# Side-chain variants of a minibinder against an alphaproteobacterial methyltransferase

The target was methylated-DNA--[protein]-cysteine S-methyltransferase from Alphaproteobacteria, possibly a single domain of it: MSAGPDPQADPGALLAEILGQPQGPAELAAAWFDTPLGAMIAVADRDRLHLLEFLERAALPAELRRLAARGRIAPGRTAVTDRTEAQITGYFAGDRAMFDLPLALHGTDFQQQVWRKLQRLPAGATISYAELARRIGRPSAIRAVARANGANQIAVVIPCHRVIGSDGGLTGYGGGLWRKQALIRHEAERFAP

The starting design was a 71-residue minibinder: GLEDLTPAERRRLMRIVANRLRWIRAFGRARKRGIARIENRRLKRSFQEAMRQLQAVLAALEALQAALRRQ

Co-folded model of the target and the binder:
Amino acid sequence: MSAGPDPQADPGALLAEILGQPQGPAELAAAWFDTPLGAMIAVADRDRLHLLEFLERAALPAELRRLAARGRIAPGRTAVTDRTEAQITGYFAGDRAMFDLPLALHGTDFQQQVWRKLQRLPAGATISYAELARRIGRPSAIRAVARANGANQIAVVIPCHRVIGSDGGLTGYGGGLWRKQALIRHEAERFAP
Amino acid sequence: GLEDLTPAERRRLMRIVANRLRWIRAFGRARKRGIARIENRRLKRSFQEAMRQLQAVLAALEALQAALRRQ
Repeated sequence: MSAGPDPQADPGALLAEILGQPQGPAELAAAWFDTPLGAMIAVADRDRLHLLEFLERAALPAELRRLAARGRIAPGRTAVTDRTEAQITGYFAGDRAMFDLPLALHGTDFQQQVWRKLQRLPAGATISYAELARRIGRPSAIRAVARANGANQIAVVIPCHRVIGSDGGLTGYGGGLWRKQALIRHEAERFAP
Repeated sequence: GLEDLTPAERRRLMRIVANRLRWIRAFGRARKRGIARIENRRLKRSFQEAMRQLQAVLAALEALQAALRRQ
């Protein structure tokens, strides 16, 4: 289990450690902001959000390196990162349950199918991995659906935390089970009918 | 380190830590009581693991808050 969130972490220094110092103009801007569950980093171009993760996610360095192959990343803000921060802030405040953000989904056709189906899950509801597999028309592909669910690079906005075991168990979450539990509880308390 | 923070940086960090502690403490108290009532052992273990992770996060934030107050 991770040591938990570190609110004194320096995301700019972390970014530089992972990617090195940027040379020349950046195509992607990385911005970070605080949430009650820890700081998040958003990476966007002018038009779309490419990544949104809690800083403590173990896969984050690899995700950032893959994204950097598509375009140079440097600290900065765009209208998309600002909208992301505003909407995430509203979500934790209980002021919004749904996101209106333009997303760039980097994954296989199957992964994107799973992620798009996840976006239709309402806040305050959960479904099982088996039910998600059924909804995408692949009822026997439960393990593949679970892997695709776990490969989500746009945390919270694509609500992979809303998928749980058939018995109600949390199973896994890239940001830690405590965050998954907290997100589900938050949504049940603030957004369920 | 904490000793290198400007007064403005220290105040910002104190606000962040206080907000996170408030959120996490409220969630942790409610969840602990709910977990005790779960009869299914596999399900109960899943939530107990999430609670252990949460308690570790809480302890780390409390230690940081105490350290900031000593500044």

Two binder helices lay across the site. Helix 1 ran from target P7 and Q8, over the D34–G38 segment, to the target helix bearing Q181, A182, R185 and H186. Helix 2 followed the target's D167–L170 loop, crossed L177 and W178, and reached P5 and P7. All structures and binding changes described here were computed, and none was measured at the bench.

## 1. F27W

The first mutant, F27W in helix 1, underperformed the starting design in silico, so the start remained the parent. Binder F27 rested against target Q181, A182 and R185. Tryptophan kept R185 and reached H186 but gave up the other two, suggesting that the larger ring sat less well on this helix face.

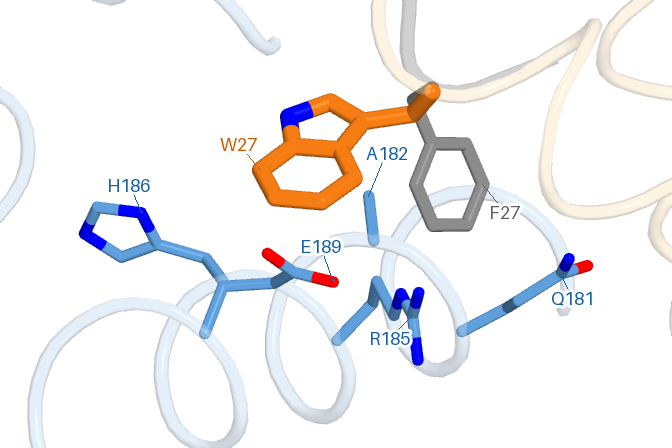
F27W beside target Q181, A182, R185 and H186, with the old side chain gray, the new one orange and target residues blue. Here and below, any dashes link polar atoms that lie close in one sampled model; only those that persist from model to model count as bonds in the text.

## 2. G34D

G34D, further along helix 1, gave a better predicted binder and became the parent. The glycine had no steady target contact, and the aspartate only grazed target R185. Elsewhere, binder R31 gained a salt bridge to target E189, while some packing on target P7 and F92 was lost. A carboxylate may suit the nearby arginine, and replacing glycine may steady the helix.

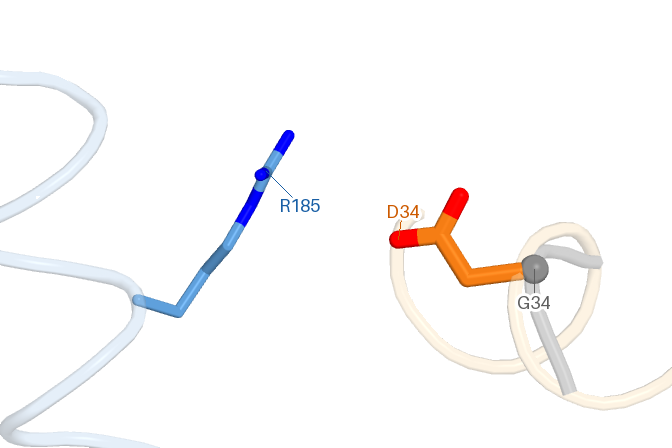
G34D with target R185.

## 3. I16H

Predicted affinity was essentially unchanged by I16H in helix 1, and the edit was not kept. Binder I16 lay against target D34. Histidine held that contact, added G38 and hydrogen-bonded to Q8, but binder R20 traded its salt bridge with target D34 for one with E56 and came near target R179. The gains and losses may have cancelled.

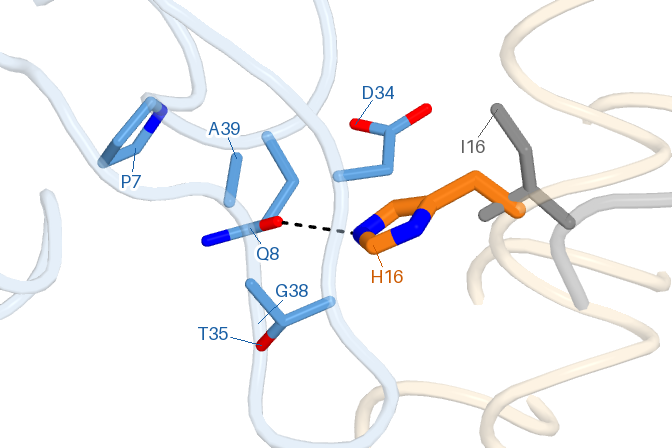
I16H among target P7, Q8, D34 and G38.

## 4. Q53L

The calculation strongly disfavored Q53L in helix 2. In the parent, Q53 packed against target L177 and W178 and hydrogen-bonded to their backbone. The mutant could not be placed reliably, but a leucine side chain cannot make those bonds, which probably anchored the helix.

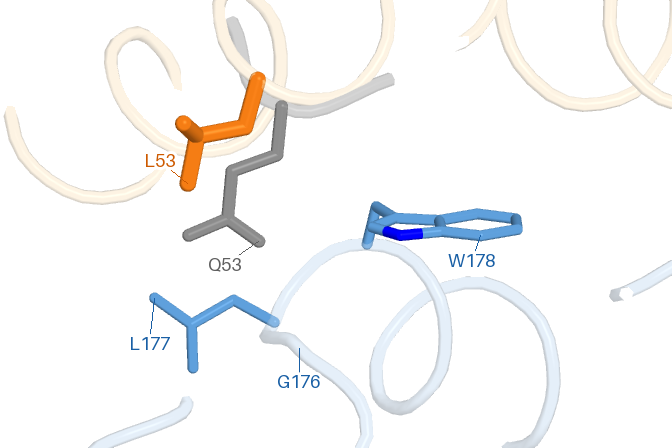
Q53L laid onto the parent's pose, near target G176, L177 and W178.

## 5. L43K

With L43K in helix 2, predicted affinity was far higher, and this mutant became the parent. Leucine had touched only target G168, whereas lysine extended along D167, G168 and G169. Binder S46 also settled against target G169 and L170, although binder R31 lost its salt bridge. A long, positive side chain plausibly suits this acidic loop, though no salt bridge from K43 was seen.

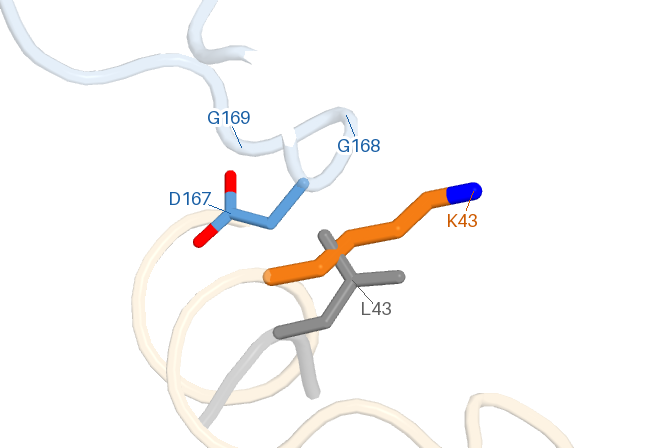
L43K along target D167, G168 and G169.

## 6. R20P

R20P was a far poorer predicted binder than the parent. From helix 1, R20 had contacted target P7, P36 and G38 and paired with target D34. No dependable pose emerged for the mutant. Proline removes both reach and charge and tends to distort a helix, and these effects could not be separated.

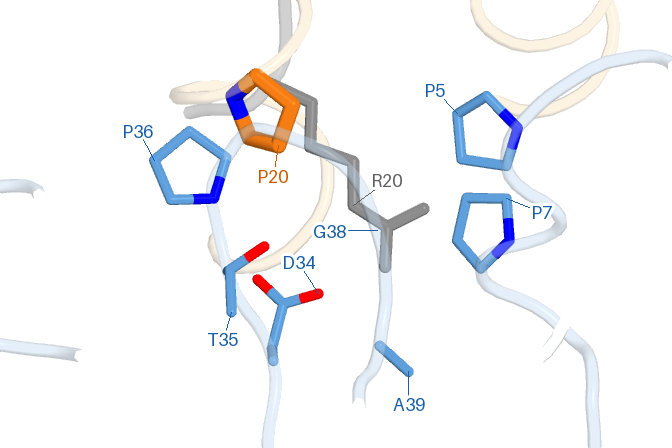
R20P superposed on the parent's pose, with target P7, D34, P36 and G38.

## 7. I24N

The helix 1 edit I24N outperformed the parent in silico and was carried forward. Isoleucine had only brushed target P36 and W178, while asparagine hydrogen-bonded to the P36 backbone. Satisfying that backbone group apparently outweighed losses elsewhere, including a shift of binder F27 from target Q181 and A182 toward E189.

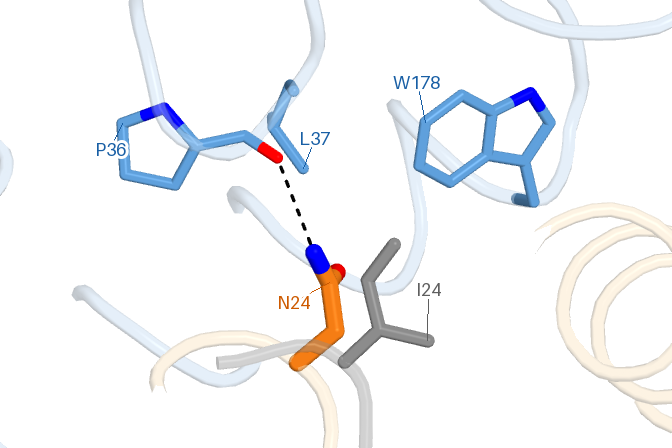
I24N beside target P36, L37 and W178.

## 8. W23F

W23F in helix 1 came out level with the parent in the calculation, and tryptophan stayed. Binder W23 contacted target P36, L37, F92, A182 and H186 and hydrogen-bonded to the F92 backbone. Phenylalanine lost that bond and A182 but kept the rest, so aromatic packing seemed to be the main requirement.

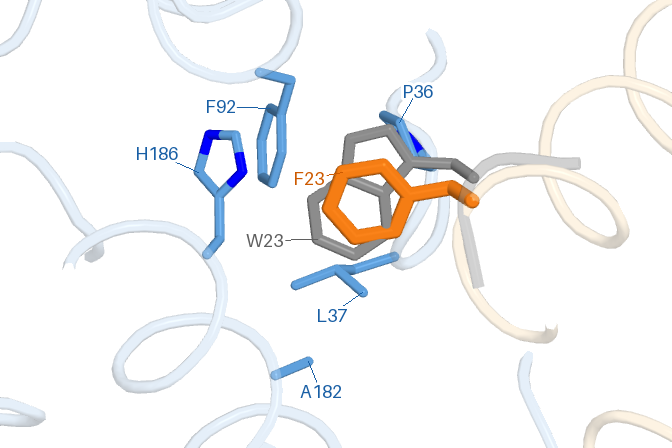
W23F among target P36, L37, F92, A182 and H186.

## 9. F27R

Predicted affinity was much lower for F27R. In this parent, the binder's phenyl ring lay against target R185, H186 and E189. The mutant had no trustworthy pose, but arginine would replace that ring with a positive charge beside target R185, a likely source of repulsion.

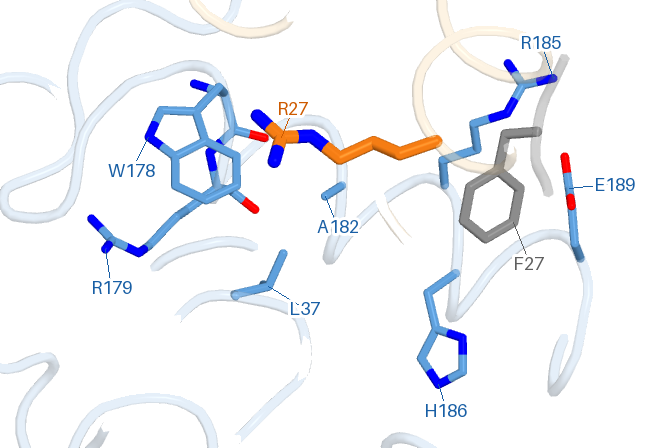
F27R laid onto the parent's pose, near target A182, R185, H186 and E189.

## 10. V57I

V57I in helix 2 made no appreciable difference to predicted binding and was set aside. Valine packed against target P5 and W178, and isoleucine kept both while adding G4. The extra methyl group appeared to fit without contributing much.

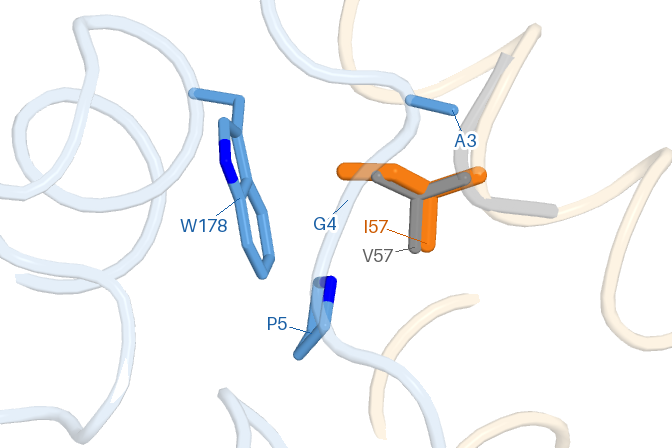
V57I with target G4, P5 and W178.

## 11. A50V

The A50V mutant underperformed by a wide margin in silico. Binder A50, in helix 2, sat against target L177 and Q181. The mutant complex was too uncertain to interpret, but a branched side chain probably had no room where the helices came so close.

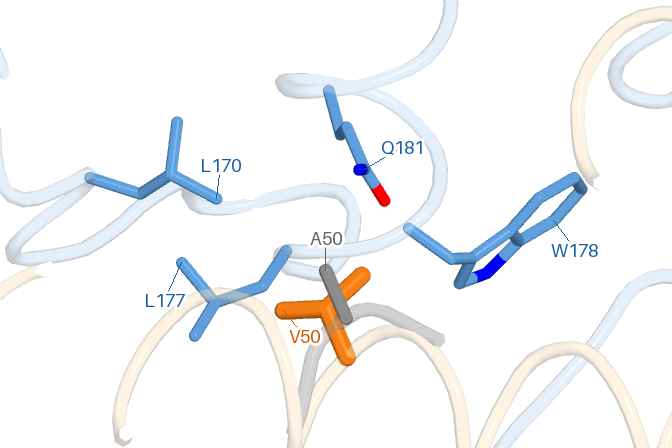
A50V superposed on the parent's pose, with target L170, L177, W178 and Q181.

## 12. F47W

The calculation was indifferent to F47W in helix 2, so the parent stood. Binder F47 contacted target L170 and Q181. Tryptophan retained both, reached R185 and hydrogen-bonded to the G168 backbone, while its own backbone bonded to Q181. The contacts do not explain why these additions brought no gain.

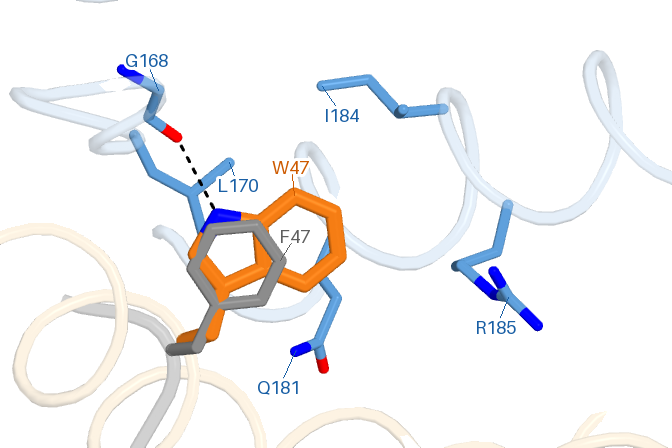
F47W among target G168, L170, Q181 and R185.

## 13. R31L

R31L in helix 1 was favored by the calculation and became the parent. Binder R31 had lain against target R185, bringing two positive charges together. Leucine only skimmed target Q181, but binder F27 regained Q181 and A182 in place of E189, and binder A30 met R185. Relief of repulsion seems a likelier cause than the leucine's own packing.

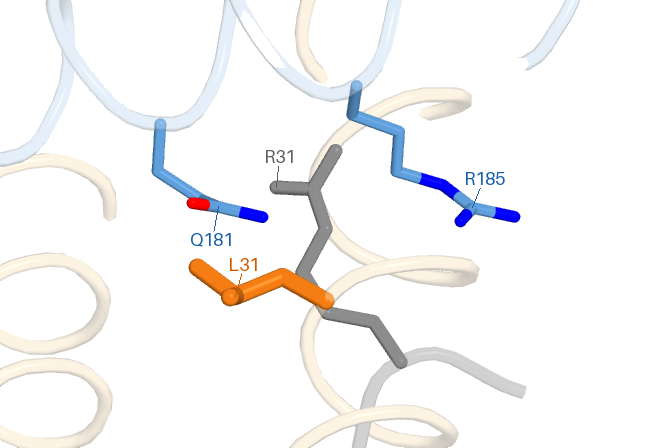
R31L beside target Q181 and R185.

## 14. F47S

F47S matched the parent in silico and was not adopted. Serine gave up the ring's packing on target L170 and Q181 for a hydrogen bond to Q181. Binder L31 and A50 also closed onto Q181, perhaps compensating for the lost bulk.

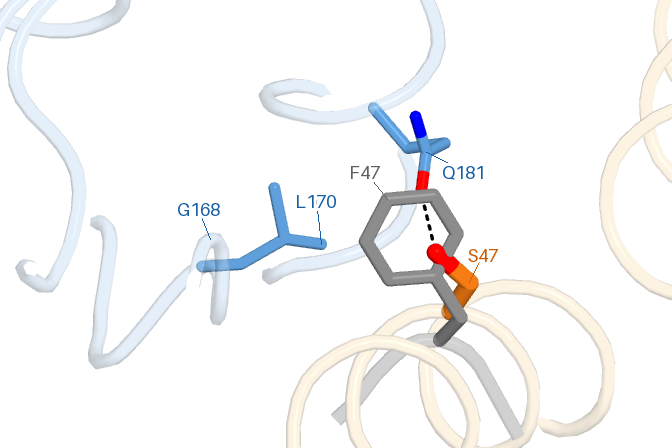
F47S with target G168, L170 and Q181.

## 15. F47D

Predicted affinity also held steady with F47D, and phenylalanine was retained. Like serine, aspartate exchanged the ring's contacts for a hydrogen bond to target Q181, with the same adjustments nearby. Binder position 47 thus seemed tolerant of quite different sizes and polarities.

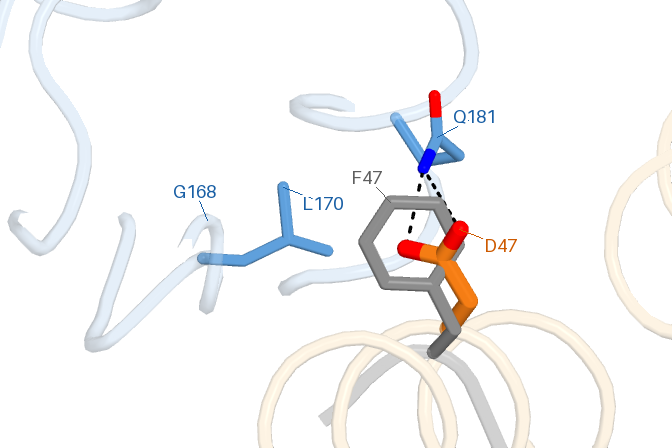
F47D with target G168, L170 and Q181.

## The final design and what the target wants

The best design combined G34D, L43K, I24N and R31L: GLEDLTPAERRRLMRIVANRLRWNRAFGRALKRDIARIENRRKKRSFQEAMRQLQAVLAALEALQAALRRQ

It was a far better predicted binder than the start, with a confidently modelled interface. Binder D34 now formed a salt bridge with target R185, although binder R33 also lay near that positive charge.

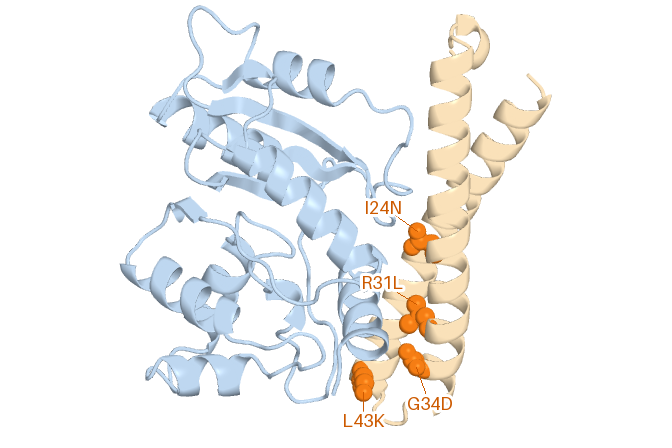
The final complex, with the target pale blue, the binder pale orange and side chains that differ from the start as orange spheres.

On binder helix 1, the predictions favor R20 paired with target D34, an aromatic ring at 23 against target P36 and L37, and asparagine at 24 to bond with the P36 backbone. Around target R185, they favor phenylalanine at binder position 27, a neutral residue such as leucine at 31 and aspartate at 34. On helix 2, they favor lysine at 43 along the target's D167–G169 loop, a small alanine at 50, and glutamine at 53 to engage the backbone of target L177 and W178.

Binder positions 16, 47 and 57 accepted the alternatives tried, and extra contacts there brought no predicted benefit. The calculations argue against proline at 20, tryptophan at 27, added bulk at 50, loss of hydrogen bonding at 53, and arginine at 27 or 31 facing target R185.